# Minibinder substitutions against RidA

The target is the enamine deaminase RidA from Actinomycetes.

Target sequence: MVRHVDVPGVGDPRRFGYAQAVTAGGLLYISGQLGIDEDYQPVSDSFDEQAYRALENVRRVLSAAGGGFEHLVSMTIYLTDMRTAPRFFEIRREILGDTLVSSTAVAVSGLPLPNLQVEVQCVALAPSHPAA

Starting binder: GYSKKEITDLAKKAYRVNREFAKKNPGVPLVQIAKISFLISDAVVIVANAGSKKEAEDGVRKLFDDFIKKNKVSDEVLDLLEELLDIFVDFIYQ

The predicted pose of the binder on its target:
Amino acid sequence: MVRHVDVPGVGDPRRFGYAQAVTAGGLLYISGQLGIDEDYQPVSDSFDEQAYRALENVRRVLSAAGGGFEHLVSMTIYLTDMRTAPRFFEIRREILGDTLVSSTAVAVSGLPLPNLQVEVQCVALAPSHPAA
Amino acid sequence: GYSKKEITDLAKKAYRVNREFAKKNPGVPLVQIAKISFLISDAVVIVANAGSKKEAEDGVRKLFDDFIKKNKVSDEVLDLLEELLDIFVDFIYQ
Repeated sequence: MVRHVDVPGVGDPRRFGYAQAVTAGGLLYISGQLGIDEDYQPVSDSFDEQAYRALENVRRVLSAAGGGFEHLVSMTIYLTDMRTAPRFFEIRREILGDTLVSSTAVAVSGLPLPNLQVEVQCVALAPSHPAA
Repeated sequence: GYSKKEITDLAKKAYRVNREFAKKNPGVPLVQIAKISFLISDAVVIVANAGSKKEAEDGVRKLFDDFIKKNKVSDEVLDLLEELLDIFVDFIYQ
């Protein structure tokens, strides 16, 4: 059974035909998170600010589902410039601490808004009772 | 309880306060701004799921207190945390 997760304060993507996350088969599939603010605009032209915000947005989804970074299983990182990958890895280690994830980073020619530099797509373990 | 719209509006207000603080205080590390965002997210979940207003308030206050104990925060960040806490408590008791 596929269930949608509502995430307070992070735009409603249903008008664009997707959910911020869905649960199925004991997993939480998290839609790609961008360095965007609550008004669906890039937070700045700074890579660091976009990377921190993308991870903040992942955490907002995890919290809404009743979990945290410890539930993460895998992370795919989409970068518009592969030269930023080492900096993203530094920021991720700082944010995730000792949590390790299965990880892939790839370069892409663009992301769904102008000036976006990073998108982060995650799969996590679904928390056993997210509405408790 | 609170409607989904009310919870969404609370979350947006709190996240915006944190965002505006970061713009006015560029000397505060971005990692700390991110951790405050995590704090906001957890507080919103507490308010959304609490069985009573007292439970919501106690949960949010403990969450903020634990954050202050675990982190070395500047006076500017303490002022932000007090403003955020006021936003949550005012929302709980409206």

All structures here are predicted, and every binding outcome is computed from them rather than measured.

## The facing sides of helices 1 and 2

The first design changes binder Tyr15 to Gln in helix 1, where the ring rests against target Gly9, Glu38 and Arg60. This binder is predicted to stick far worse than the starting sequence, which remains the working design. Gln still reaches Glu38 and Arg60 but loses Gly9, and binder Ser37 loses its hydrogen bond to Arg60. The broad ring probably spans a gap that a slimmer amide cannot.

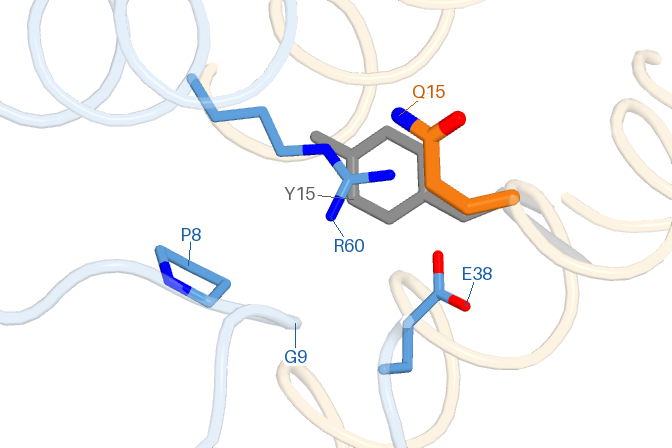
Tyr15 to Gln near target Pro8, Gly9, Glu38 and Arg60, with the old side chain gray, the new one orange and target residues blue. The close-ups each come from a single predicted structure, whose polar contacts are dashed; the description keeps to bonds found in a majority of the models.

Next is Phe38 to Leu in helix 2, where the ring nestles among target Glu56, Arg59, Phe69 and Ile95. The variant's predicted binding falls far below the working design's, and no reliable bound arrangement emerges. Leu is also hydrophobic, so the site probably depends on the size and flat shape of Phe.

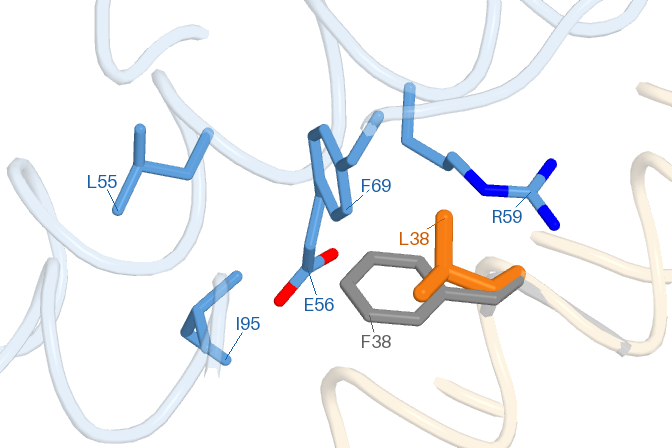
Phe38 to Leu, overlaid on the earlier design's pose, with target Glu56, Arg59, Phe69 and Ile95.

Ala34 to Val alters a helix 2 residue lying against target Glu56. In the model, this binder greatly underperforms the working design. Its placement on the target is uncertain, but a plausible explanation is that the helix approaches too closely here for anything much larger than a methyl group.

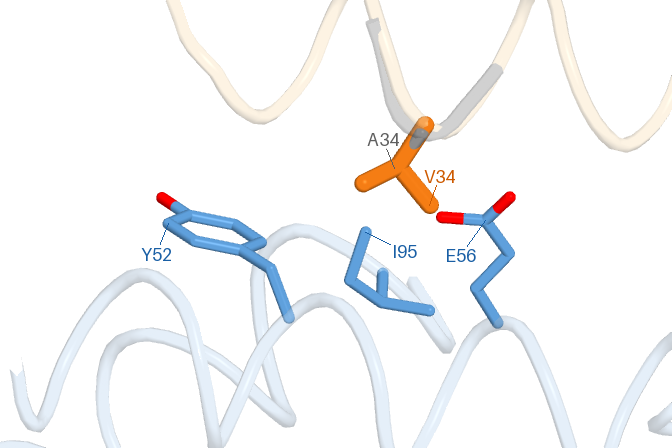
Ala34 to Val beside target Tyr52, Glu56 and Ile95.

## Around target Gly9 and Tyr52

Thr8 to Asp changes a helix 1 residue that only grazes target Pro8 and Gly9. The interface is predicted to bind better, and Asp8 joins the working design. Asp forms a hydrogen bond to the backbone of Gly9. A carboxylate is a good acceptor for an exposed backbone NH, so it likely turns a glancing contact into an anchor.

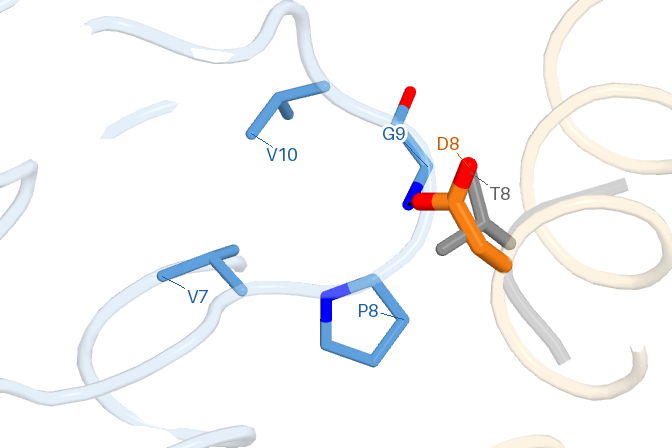
Thr8 to Asp beside target Val7, Pro8, Gly9 and Val10.

In helix 2, Leu30 to Arg replaces a side chain touching target Asp48, Glu49 and Tyr52. The variant is expected to bind more strongly than the working design, so Arg30 is carried forward too. Arg keeps the Tyr52 contact and makes salt bridges with target Glu49 and Glu56, which probably suits this acidic patch better than a purely nonpolar group. Elsewhere, binder Ser41 gains a backbone hydrogen bond with target Ser63, and helix 1 contacts shift around target Glu38.

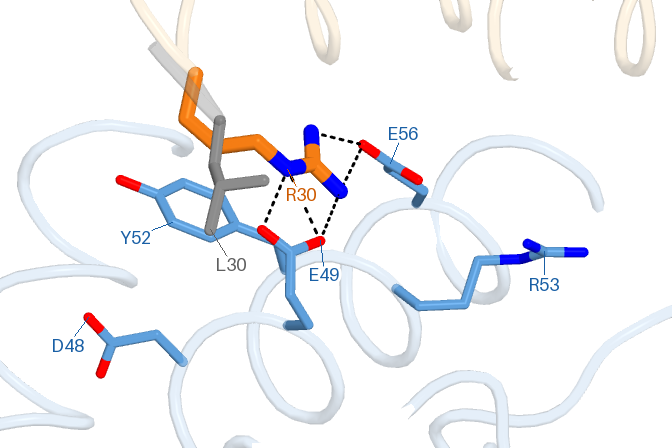
Leu30 to Arg among target Asp48, Glu49, Tyr52, Arg53 and Glu56.

## The periphery and the middle of helix 2

Tyr2 to Phe removes a hydroxyl from the binder's N-terminal loop, which has no lasting contact with the target. This binder is predicted to stick about as well as the working design, and Tyr2 stays. Phe makes no steady contact either, so the hydroxyl seems to matter little.

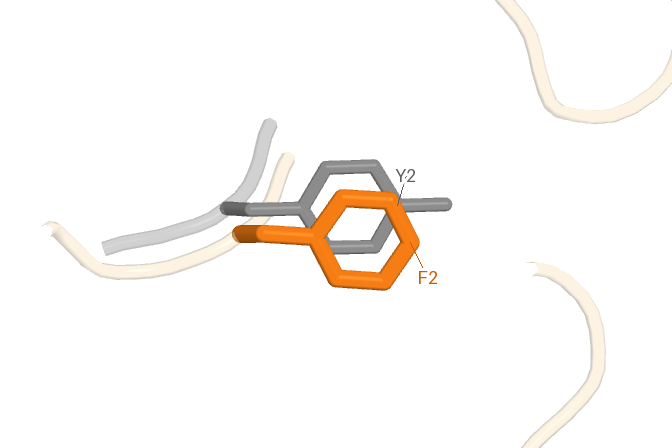
Tyr2 to Phe, with no target residue near enough to draw.

Asn49 to Asp alters a helix 2 residue that likewise has no persistent target partner. The variant's modelled binding is far poorer than the working design's, and Asn49 stays. Asp also lacks a steady partner, so the contacts do not explain the drop.

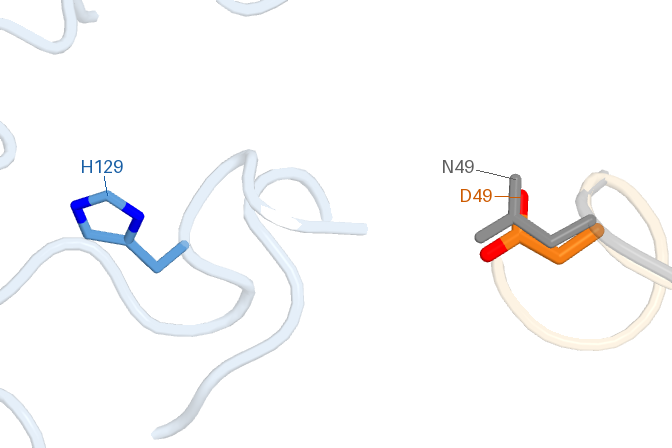
Asn49 to Asp near target His129.

Ala34 to Leu returns to the methyl group facing target Glu56. This binder is predicted to underperform the working design by a wide margin. Leu touches target Tyr52, Glu56 and Ile95, and binder Ser37 gains a hydrogen bond to Glu56, but binder Arg30 loses its salt bridge to that residue. Together with the Val result, this suggests that extra bulk disrupts a close fit even when it adds contacts.

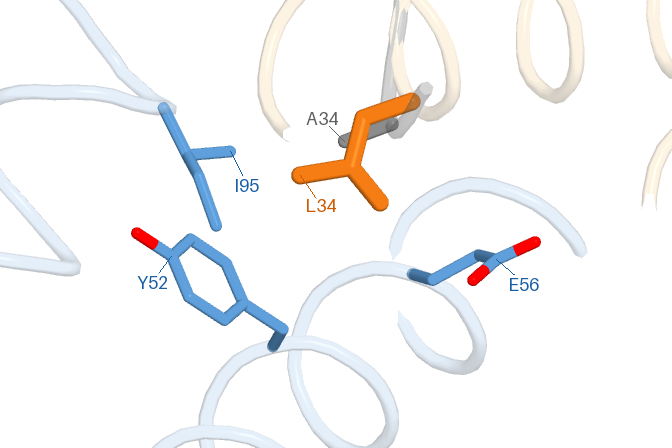
Ala34 to Leu beside target Tyr52, Glu56 and Ile95.

## Charged residues along both helices

Lys12 to Thr shortens a helix 1 side chain that lies along target Gly9 and Glu38. The interface is computed to bind worse than the working design's, so Lys12 stays. Thr keeps Glu38 but loses Gly9, suggesting that the length of Lys helps it cover both loops.

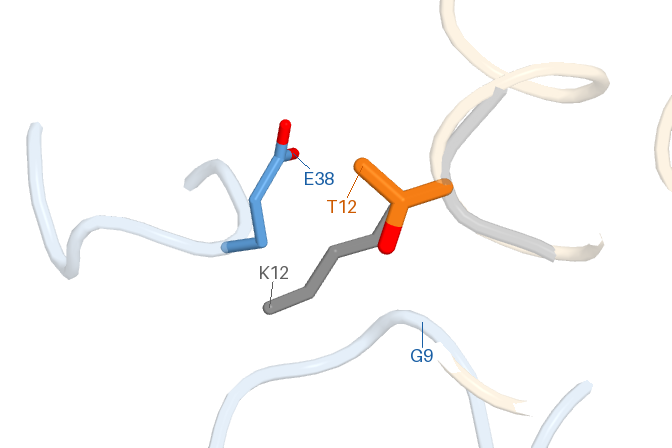
Lys12 to Thr with target Gly9 and Glu38.

Asp42 to Thr replaces a helix 2 carboxylate that forms a salt bridge with target Arg59 and a hydrogen bond with target Ser63. The variant is expected to bind far less strongly than the working design and is set aside. The model cannot place it dependably. Neutral Thr cannot supply the salt bridge, which is a likely cause.

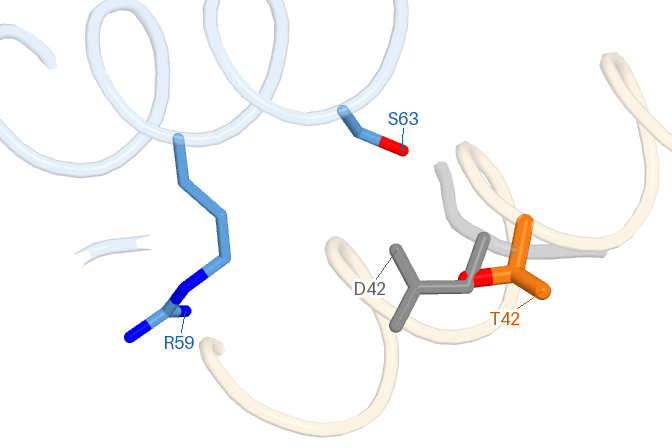
Asp42 to Thr with target Arg59 and Ser63.

Arg19 to Glu reverses a charge in helix 1. The Arg pairs with target Glu38 but also sits near the like charges of target Arg53 and Arg60. The new binder is predicted to stick better and becomes the working design, carrying Asp8, Glu19 and Arg30. Glu gives up Glu38 and forms a salt bridge with Arg53, while binder Lys4 no longer lies near target Arg14. Exchanging repulsion for attraction probably outweighs the lost pairing.

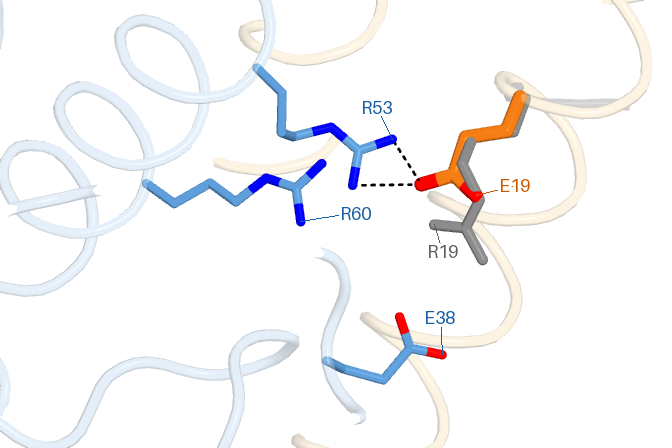
Arg19 to Glu among target Glu38, Arg53 and Arg60.

## The target's Pro8 loop and helical face

Ala11 to Val enlarges a helix 1 residue resting on target Pro8. The variant's predicted binding trails the working design's. Val touches both Pro8 and Gly9, but binder Tyr15 loses Gly9, binder Arg16 loses its salt bridge with target Glu38, and the bond from binder Ser41 to target Ser63 disappears. The added bulk probably nudges neighbors off their partners.

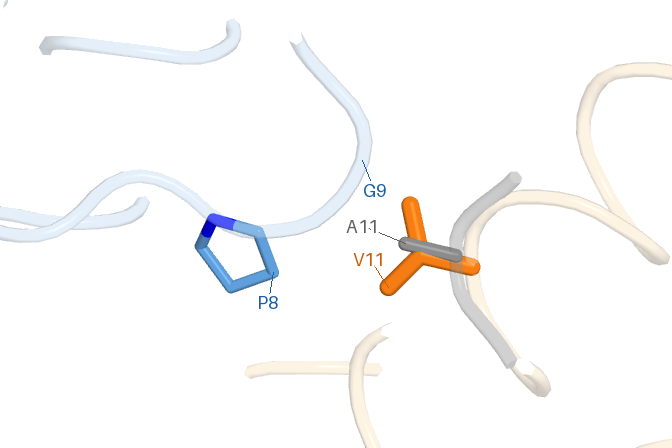
Ala11 to Val against target Pro8 and Gly9.

Arg30 to Pro replaces the helix 2 residue that bridges target Glu49 and Glu56 and leans on Tyr52. This binder is modelled as underperforming the working design, so Arg30 stays. Pro retains only Tyr52, and the Ser41 backbone bond is lost as well. As with the original Leu, nonpolar contact alone seems to make less of this acidic patch.

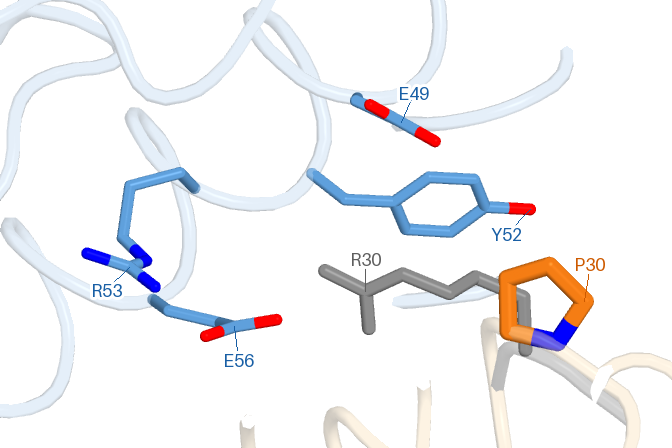
Arg30 to Pro among target Glu49, Tyr52, Arg53 and Glu56.

Asp8 to Ser changes the helix 1 residue bonded to the backbone of target Gly9. The interface is predicted to bind worse than the working design's, and Asp8 is kept. Ser merely brushes Pro8 and Gly9, as Thr did, while binder Lys12 loses target Glu38 and the Ser41 bond again disappears. A short hydroxyl side chain apparently cannot stand in for the carboxylate.

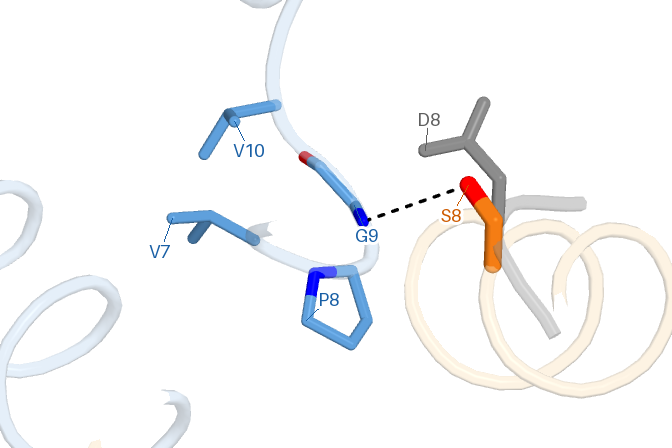
Asp8 to Ser beside target Val7, Pro8, Gly9 and Val10.

Phe38 to Trp enlarges the helix 2 ring held among target Glu56, Arg59, Phe69 and Ile95. The variant is expected to bind much less strongly than the working design. Trp keeps Arg59, Phe69 and Ile95 but loses Glu56. Since the smaller Leu also fares badly, the site appears closely matched to Phe.

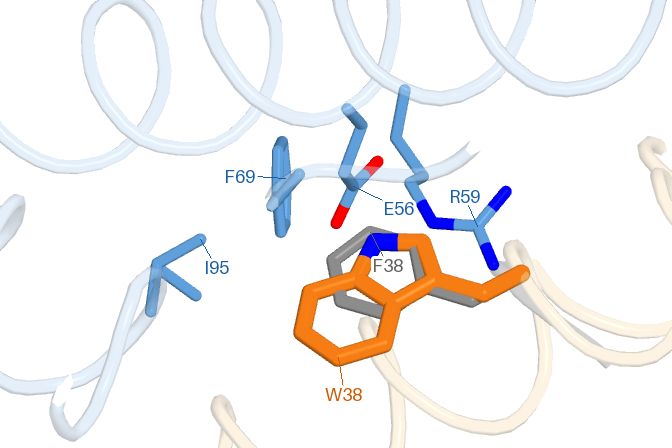
Phe38 to Trp among target Glu56, Arg59, Phe69 and Ile95.

Asp42 to Thr comes up again, now with Glu19 present, replacing the same partner of target Arg59 and Ser63. This binder is predicted to stick far worse than the working design. Once more it has no trustworthy placement, suggesting that the gain at position 19 cannot make up for this carboxylate.

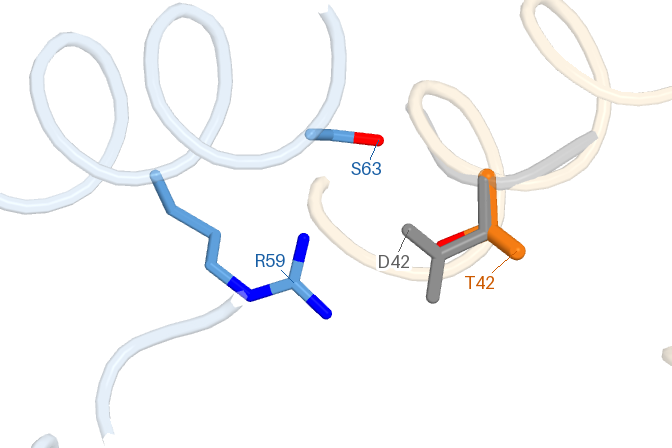
Asp42 to Thr, overlaid on the earlier design's pose, with target Arg59 and Ser63.

Ala11 to Met puts a long, flexible side chain in place of the helix 1 methyl on target Pro8. The variant's computed binding falls short of the working design's, so Ala11 stays. Met reaches target Pro8, Gly9 and Arg60, and binder Asn49 touches target Ala131. As with Val, however, binder Tyr15 loses Gly9 and binder Lys4 comes near the like charge of target Arg14. Both larger residues seem to unsettle the surrounding fit.

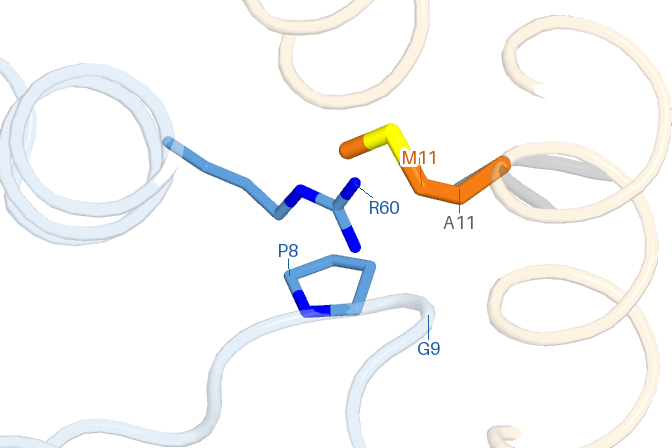
Ala11 to Met with target Pro8, Gly9 and Arg60.

## What the target wants from a binder

The best design overall combines Thr8 to Asp, Arg19 to Glu and Leu30 to Arg. It is predicted to bind far better than the starting binder, with a confidently modelled interface.

Final binder: GYSKKEIDDLAKKAYRVNEEFAKKNPGVPRVQIAKISFLISDAVVIVANAGSKKEAEDGVRKLFDDFIKKNKVSDEVLDLLEELLDIFVDFIYQ

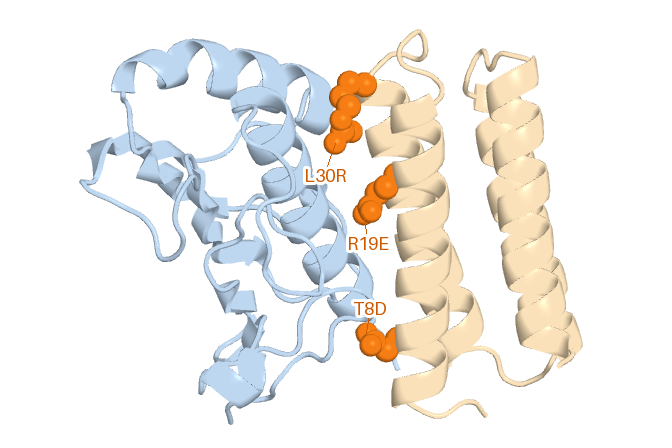
The final complex, with the target pale blue, the binder pale orange and side chains that differ from the start as orange spheres.

On binder helix 2, the predictions favor Phe38 in the hollow by target Phe69 and Ile95, a small Ala34 against target Glu56, and acidic Asp42 facing target Arg59 and Ser63. Position 30 does best with a long, positive side chain that pairs with target Glu49 and Glu56 while lying on Tyr52. Asn49 is worth keeping: it bonds to the backbone of target Ala132 in the final model, although the reason Asp fares badly there remains unclear.

On helix 1, they favor Asp8 for the backbone of target Gly9, a small Ala11 over target Pro8, and long Lys12 and aromatic Tyr15 covering Gly9. Position 19 suits an acid that pairs with target Arg53.

The predictions argue against enlarging either alanine, making Phe38 smaller or larger, trimming Lys12 or Tyr15, removing the charge at positions 8, 30 or 42, and placing a positive charge near target Arg53 and Arg60.